Interviewer: A lone tryptophan sits in the site, in a helical stretch near two histidines. The target is an ABM domain-containing protein from Alphaproteobacteria: MQPDDDRGPVLIEIEYRVEPARLAEFVSALRRFKSVRQRDGAIRWDVWEDVAEPGRVVETFVVESWVEHQRQHARVTRADQLDQETLHTFQLGGRPPVVRHLLRPS

The starting binder is a nanobody: QVQLQESGGGLVQPGGSLRLSCAASGSISIILQMGWYRQAPGKQRELVAAIYSSGKIYYADSVKGRFTISRDNAKNTVYLQMNSLKPEDTAVYYCTATIFLEYDVYWGQGTQVTVSS

The predicted pose of the binder on its target:
Amino acid sequence: MQPDDDRGPVLIEIEYRVEPARLAEFVSALRRFKSVRQRDGAIRWDVWEDVAEPGRVVETFVVESWVEHQRQHARVTRADQLDQETLHTFQLGGRPPVVRHLLRPS
Amino acid sequence: QVQLQESGGGLVQPGGSLRLSCAASGSISIILQMGWYRQAPGKQRELVAAIYSSGKIYYADSVKGRFTISRDNAKNTVYLQMNSLKPEDTAVYYCTATIFLEYDVYWGQGTQVTVSS
Repeated sequence: MQPDDDRGPVLIEIEYRVEPARLAEFVSALRRFKSVRQRDGAIRWDVWEDVAEPGRVVETFVVESWVEHQRQHARVTRADQLDQETLHTFQLGGRPPVVRHLLRPS
Repeated sequence: QVQLQESGGGLVQPGGSLRLSCAASGSISIILQMGWYRQAPGKQRELVAAIYSSGKIYYADSVKGRFTISRDNAKNTVYLQMNSLKPEDTAVYYCTATIFLEYDVYWGQGTQVTVSS
């Protein structure tokens, strides 16, 4: 489910599940991917780990305009996609990371 | 932006085989992963198999050795070869596509697979 085109700012949360023993390696790879997020319009980027569930990691960032964010996807290169494929190798199981789009309440 | 069309479901006897197909159209260059879920009545959807753009493949334990997922990039189509079918494999099978960047998931409409004695 996605916001309407004229909505913003949008907080994006991406939940990963990784082996706790590989957490430091994963967080390093995710921090390297930050620049791809920033070229795609992300601000206030950060990464969080769940204190109650080892290996649960949440990547968060804000995009100011949903429609502009969607347009910026066209700038993603094959090299960026390969970098994201590397991130996904850490994801446990076959399921993709869970993504949520959050808006400020009106 | 991604449309998925499934085909190949049907009725088959135990021990038989079926091959499911899922053709992707639209913004296919953004697909990170395609996969198959199944849902039996009264049960939650479960991931059966997935294939990533890198070529990495995942299978659920319940289908390893019996099911094979494959991809034809020229046709943007993913296949699930289901061999040695059991009544427990009876479900609606859904094709999925997960896209690059933010992992949005697109779902097919589902195709019924029925394994009956």

How should we read the outcomes?

Designer: Every structure and every change in binding is computed, and none is measured. Numbering runs sequentially along each chain. Swaps are always in the binder, and each trial is compared with the parent sequence, the best design so far.

Interviewer: Take leucine in place of Tyr58 in CDR2, with leucine for Phe100 and tryptophan for Tyr103 in CDR3.

Designer: The set is predicted to be damaging. Trp103 keeps the tyrosine's contacts with the target's strands, adds Leu87 and His88, and hydrogen-bonds to Tyr16 instead of Gln84. Leu100 trades target Glu85 for Val76. However, position 58 lets go of target Gly93 and Gly94, and binder Gln33 loses its bond to Gly94, so the cost may lie along that loop.

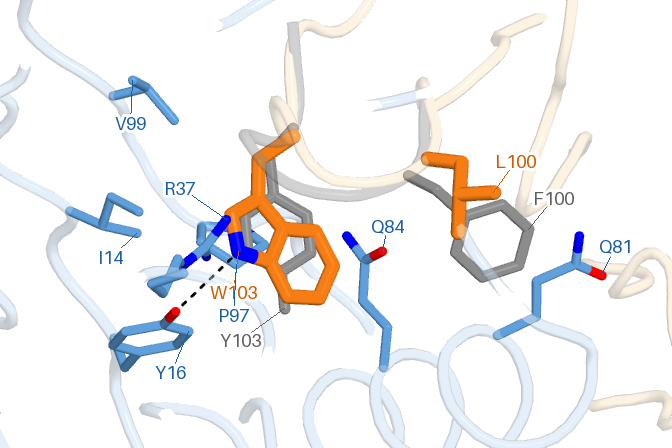
Trp103 and Leu100 near target Tyr16, Gln81 and Gln84, with old side chains gray, new ones orange and target residues blue. Dashes in these pictures mark polar contacts in a single prediction; the text goes by what most predictions agree on, which may be fewer bonds.

Interviewer: What about isoleucine in place of Thr98, glutamate for Leu101 and glutamine for Tyr103, all in CDR3?

Designer: These are predicted to be harmful. Ile98 still meets target Pro96. Glu101 gains a salt bridge to target Arg37, but lies near the like-charged Asp40 and leaves Val76. Gln103 gives up target Ile14 and Val99, suggesting that a slim polar chain fills this greasy pocket poorly.

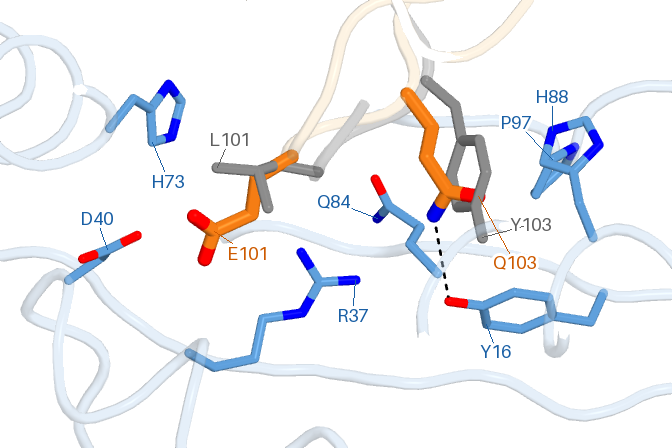
Glu101 and Gln103 with target Tyr16, Arg37 and Asp40.

Interviewer: And methionine in place of Tyr52 in CDR2, leucine for Tyr58 and serine for Thr98?

Designer: That is predicted to be highly deleterious, and no reliable complex emerges. Tyr52 normally rests against target His88 and hydrogen-bonds to it and to Gly94. Methionine has neither ring nor hydroxyl, though the other swaps may share the blame.

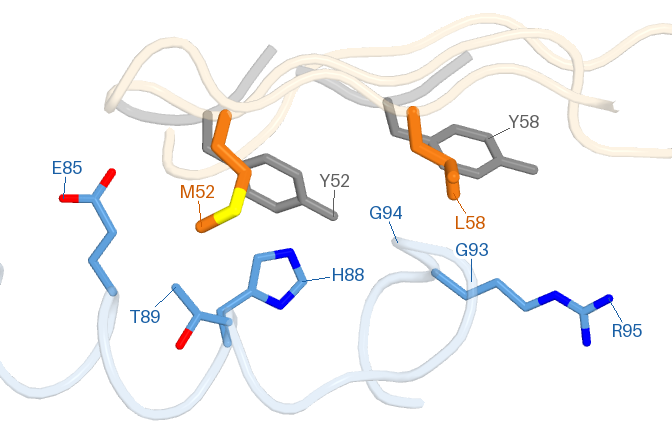
Met52 and Leu58 beside target His88, Gly93 and Gly94.

Interviewer: Suppose leucine goes in place of Thr98, Phe100 and Glu102, and tryptophan in place of Tyr103.

Designer: This combination is predicted to be advantageous and becomes the parent sequence. Leu98 reaches target His88 as well as Pro96, while Leu100 keeps only Gln81. Leu102 leaves target Phe61 and His69 for Trp66. Trp103 again spreads across the pocket and bonds to Tyr16. The swaps at 100 and 103 also appear in the first trial, so their company matters: here Tyr58 stays and positions 98 and 102 change.

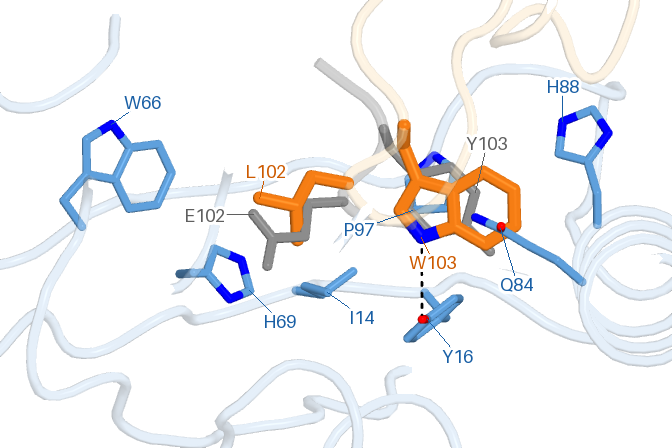
Trp103 and Leu102 with target Tyr16, Trp66 and His88.

Interviewer: How about aspartate in place of Tyr52, arginine for Leu98 and tyrosine for Asp104 in CDR3?

Designer: The trial is predicted to be severely damaging, with no trustworthy binding arrangement. Asp104 has no lasting contact to lose in this parent. The other swaps put charges where uncharged side chains cover target His88, and Asp52 could also repel target Glu85.

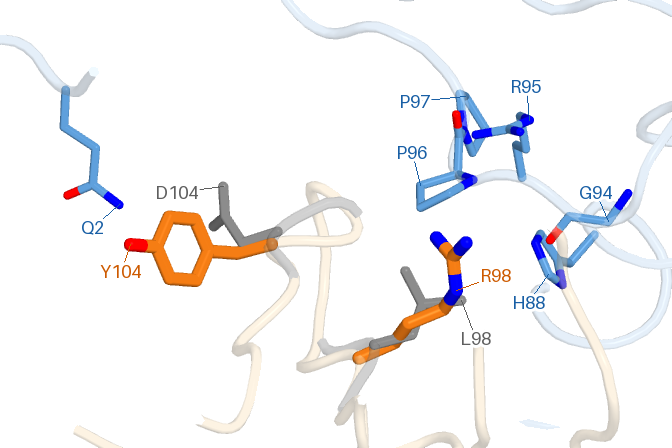
Tyr104 and Arg98, laid onto the parent's pose, near target Gln2, His88 and Pro96.

Interviewer: What comes of arginine in place of Lys56 and threonine for Ile57 in CDR2, plus leucine for Ile99 in CDR3?

Designer: They are predicted to be helpful, and all are carried forward. Position 56 touches target Thr89 before and after, 57 makes no stable contact, and 99 still only grazes target Gln84. The contacts do not explain the gain.

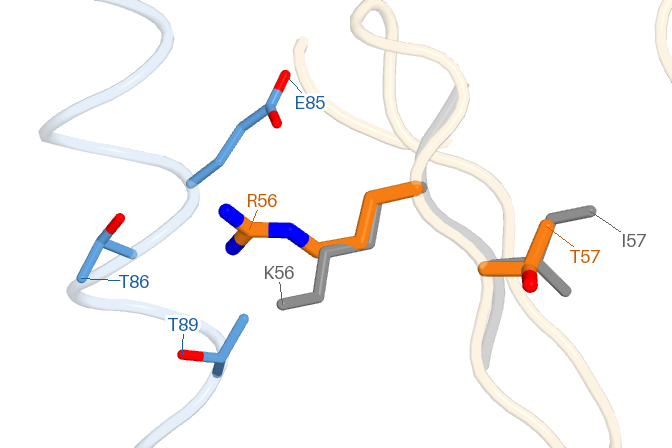
Arg56 and Thr57 near target Glu85, Thr86 and Thr89.

Interviewer: Consider threonine in place of Met34 in CDR1, leucine for Tyr58 and aspartate for Leu102.

Designer: Together they are predicted to be beneficial, giving a new parent sequence. Asp102 leaves target Trp66 and hydrogen-bonds to His69 and His73, natural partners for a carboxylate. Binder Asp104 regains its starting bond to target Gln2. Position 34 stays off the interface, and Leu58 brushes target Gly94, replacing a tyrosine that has no firm contact by now. The histidine bonds are a plausible cause, though not an isolated one.

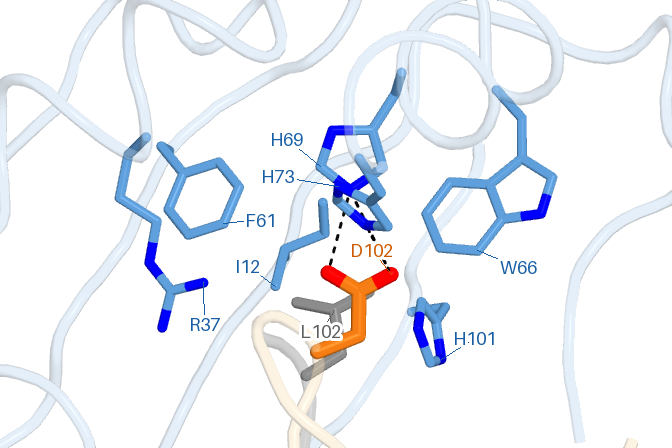
Asp102 with target Trp66, His69 and His73.

Interviewer: What about arginine in place of Ser53 in CDR2, isoleucine for Leu100 and proline for Asp102?

Designer: Those are predicted to be very harmful. Ile100 adds contacts with target Val76 and Gln84, but Arg53 touches Gln81 without the serine's hydrogen bond, and Pro102 cannot bond to the histidines as aspartate does. The backbone of binder Leu101 also releases target Arg37, perhaps because proline constrains the loop.

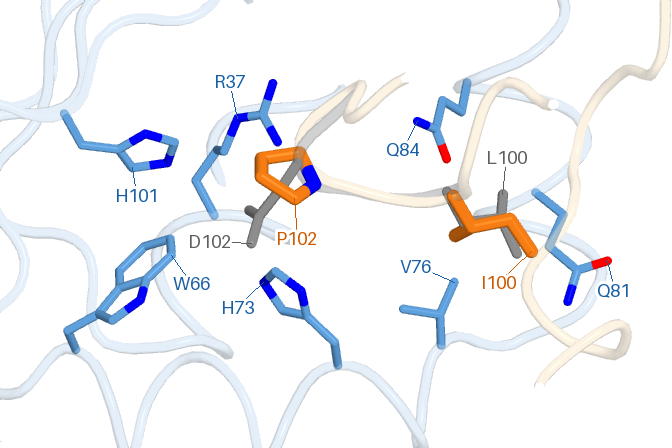
Pro102 and Ile100 among target Arg37, His73 and Gln81.

Interviewer: And tryptophan in place of Ser54 in CDR2, with tyrosine for both Leu101 and Val105 in CDR3?

Designer: This is predicted to be strongly deleterious, leaving the binder's placement uncertain. In the parent, Ser54 bonds to target Glu85, Leu101 nestles against His73 and Val76, and Val105 lies on Pro96. Large rings may crowd these spots.

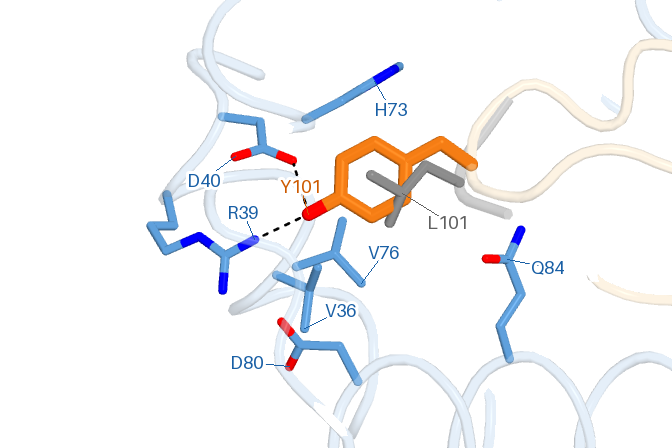
Tyr101 near target Asp40, His73 and Val76.

Interviewer: Take glutamate in place of Leu32 in CDR1, phenylalanine for Leu99, isoleucine for Leu101 and tryptophan for Asp102.

Designer: The group is predicted to be badly damaging, and the complex cannot be placed with confidence. Leu32 lies against target Gln84 and Glu85, where another acid could be repelled. Trp102 also removes the carboxylate that pairs with the histidines. The individual effects cannot be separated.

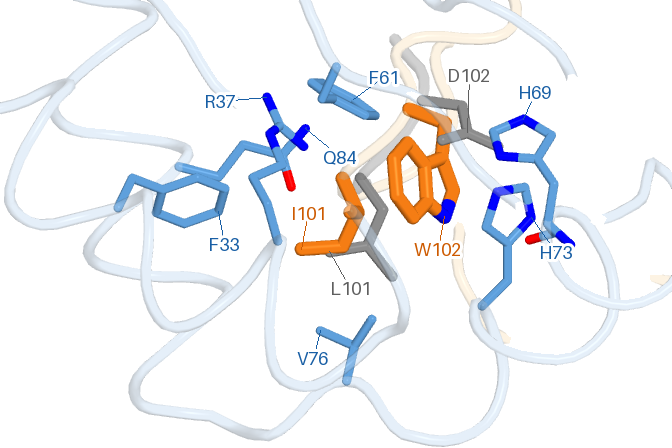
Ile101 and Trp102 near target Arg37, His69 and His73.

Interviewer: How do threonine in place of Gln33 in CDR1, threonine for Ser53 and serine for Leu101 fare?

Designer: They are predicted to be harmful. Thr33 loses a faint contact with target His88, and Thr53 meets Gln81 without bonding to it. Ser101 keeps the backbone bonds to target Arg37 and Gln84 but falls short of Val76. A new salt bridge from binder Asp102 to Arg37 apparently does not compensate.

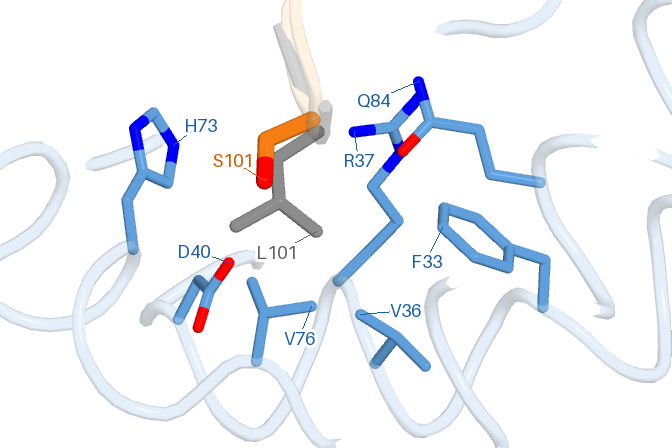
Ser101 with target Arg37, Val76 and Gln84.

Interviewer: What of histidine in place of Tyr52, glutamine for Leu98 and isoleucine for Leu100?

Designer: That trial is predicted to be highly damaging, with no dependable model of the complex. Tyr52 now spans target Glu85, His88 and Thr89. A smaller ring there and a polar chain at 98 may both weaken the cover over His88.

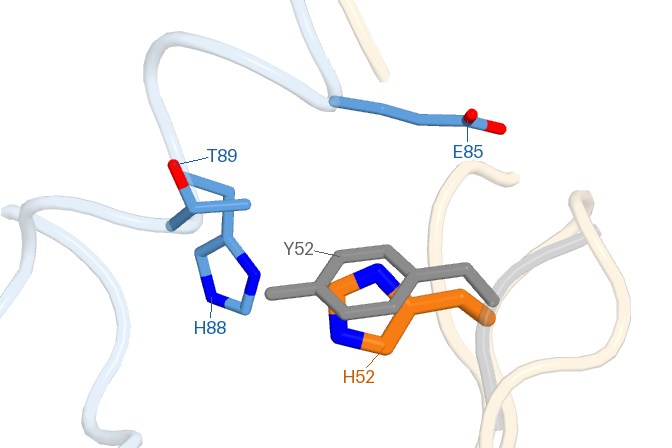
His52 beside target Glu85, His88 and Thr89.

Interviewer: Suppose we have arginine in place of Gln33, leucine for Asp102 and glutamine for Val105.

Designer: The result is predicted to be deleterious. Arg33 gains a bond to the backbone of target Gly94, and Gln105 still touches Pro96. Leu102 returns to target Trp66, giving up the histidine bonds, while binder Asp104 parts from Gln2. This supports the case for aspartate without proving it.

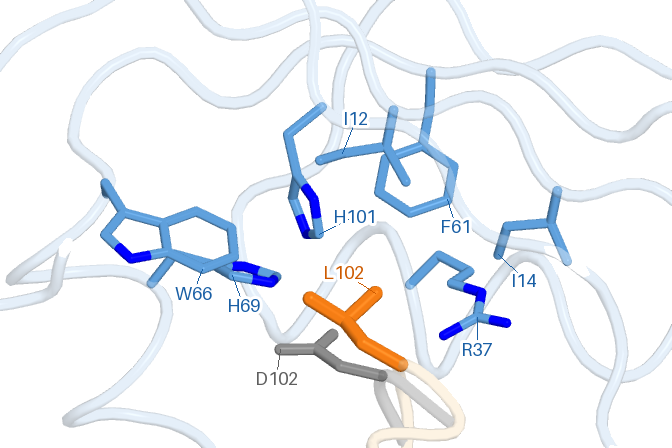
Leu102 near target Phe61, Trp66 and His69.

Interviewer: And phenylalanine in place of Ser54, isoleucine for Arg56 and glutamate for Asp102?

Designer: These are predicted to be severely harmful. Phe54 touches target Leu82 and bonds to Glu85 through its backbone, but lacks the serine's hydroxyl. Ile56 hardly reaches target Thr89. Glu102 holds target His69 but loses His73, so length may matter as well as charge.

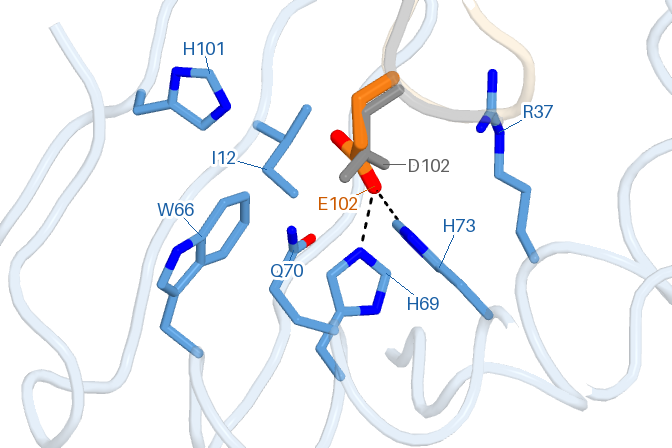
Glu102 with target His69 and His73.

Interviewer: What about phenylalanine in place of Leu100, tryptophan for Leu101 and glycine for Asp102?

Designer: The set is predicted to be damaging. Both rings touch more of the target: Phe100 adds neighbours including Phe33 and Val76, and Trp101 reaches Phe61 and His69 and bonds to Asp40. Gly102, though, forfeits the histidine bonds and may loosen the loop. Broader contact does not ensure better predicted binding.

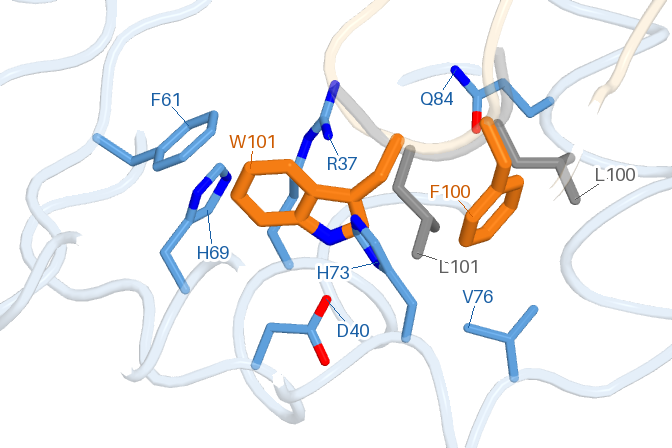
Trp101 and Phe100 among target Asp40, Phe61, His69 and Val76.

Interviewer: Consider aspartate in place of Leu32, arginine for Tyr52 and leucine for Asp104.

Designer: This is predicted to be strongly deleterious, and no convincing complex forms. It would put an acid beside target Glu85, take the ring away from His88 and remove the carboxylate that bonds to Gln2. Any of these could contribute.

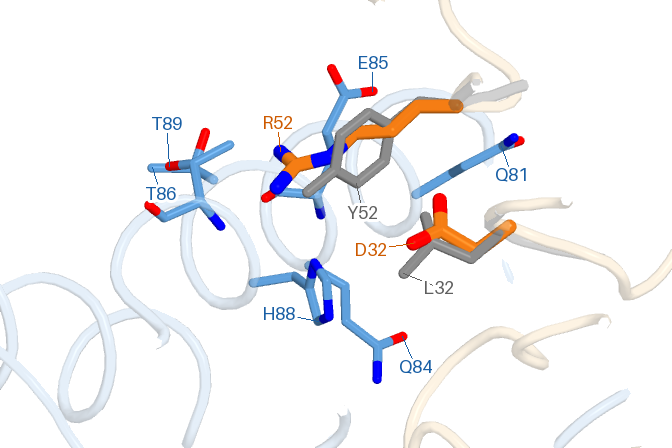
Arg52 and Asp32, laid onto the parent's pose, near target Gln84, Glu85 and His88.

Interviewer: Which design comes out best overall?

Designer: The one with Thr34, Arg56, Thr57, Leu58, Leu98, Leu99, Leu100, Asp102 and Trp103. It is predicted to bind far better than the start, with a confidently modelled interface: QVQLQESGGGLVQPGGSLRLSCAASGSISIILQTGWYRQAPGKQRELVAAIYSSGRTLYADSVKGRFTISRDNAKNTVYLQMNSLKPEDTAVYYCTALLLLDWDVYWGQGTQVTVSS

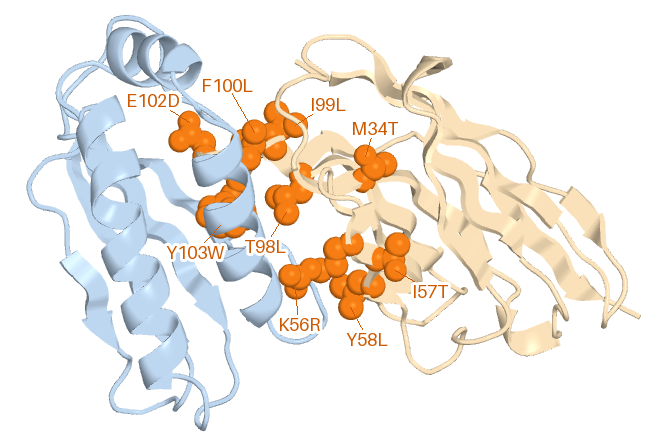
The whole final complex, target pale blue and binder pale orange, with side chains that differ from the start as orange spheres.

Interviewer: So what does this target want from a binder?

Designer: In CDR3, the predictions favor a large aromatic at 103, filling the pocket at target Ile14, Tyr16 and Val99, and a short acid at 102 for His69 and His73. They favor leucine at 98 against target His88 and Pro96, and at 101 against Val76, with the backbone at 101 bonded to Arg37 and Gln84.

In CDR2, they favor Tyr52 on target His88, since every variant replacing it loses a reliable pose, and small serines at 53 and 54 bonding to Gln81 and Glu85. They disfavor acids at binder position 32 near target Glu85, bulk at 53 or 54, and trading the histidine bonds for nonpolar contact. Because the swaps come in groups, each preference remains an inference.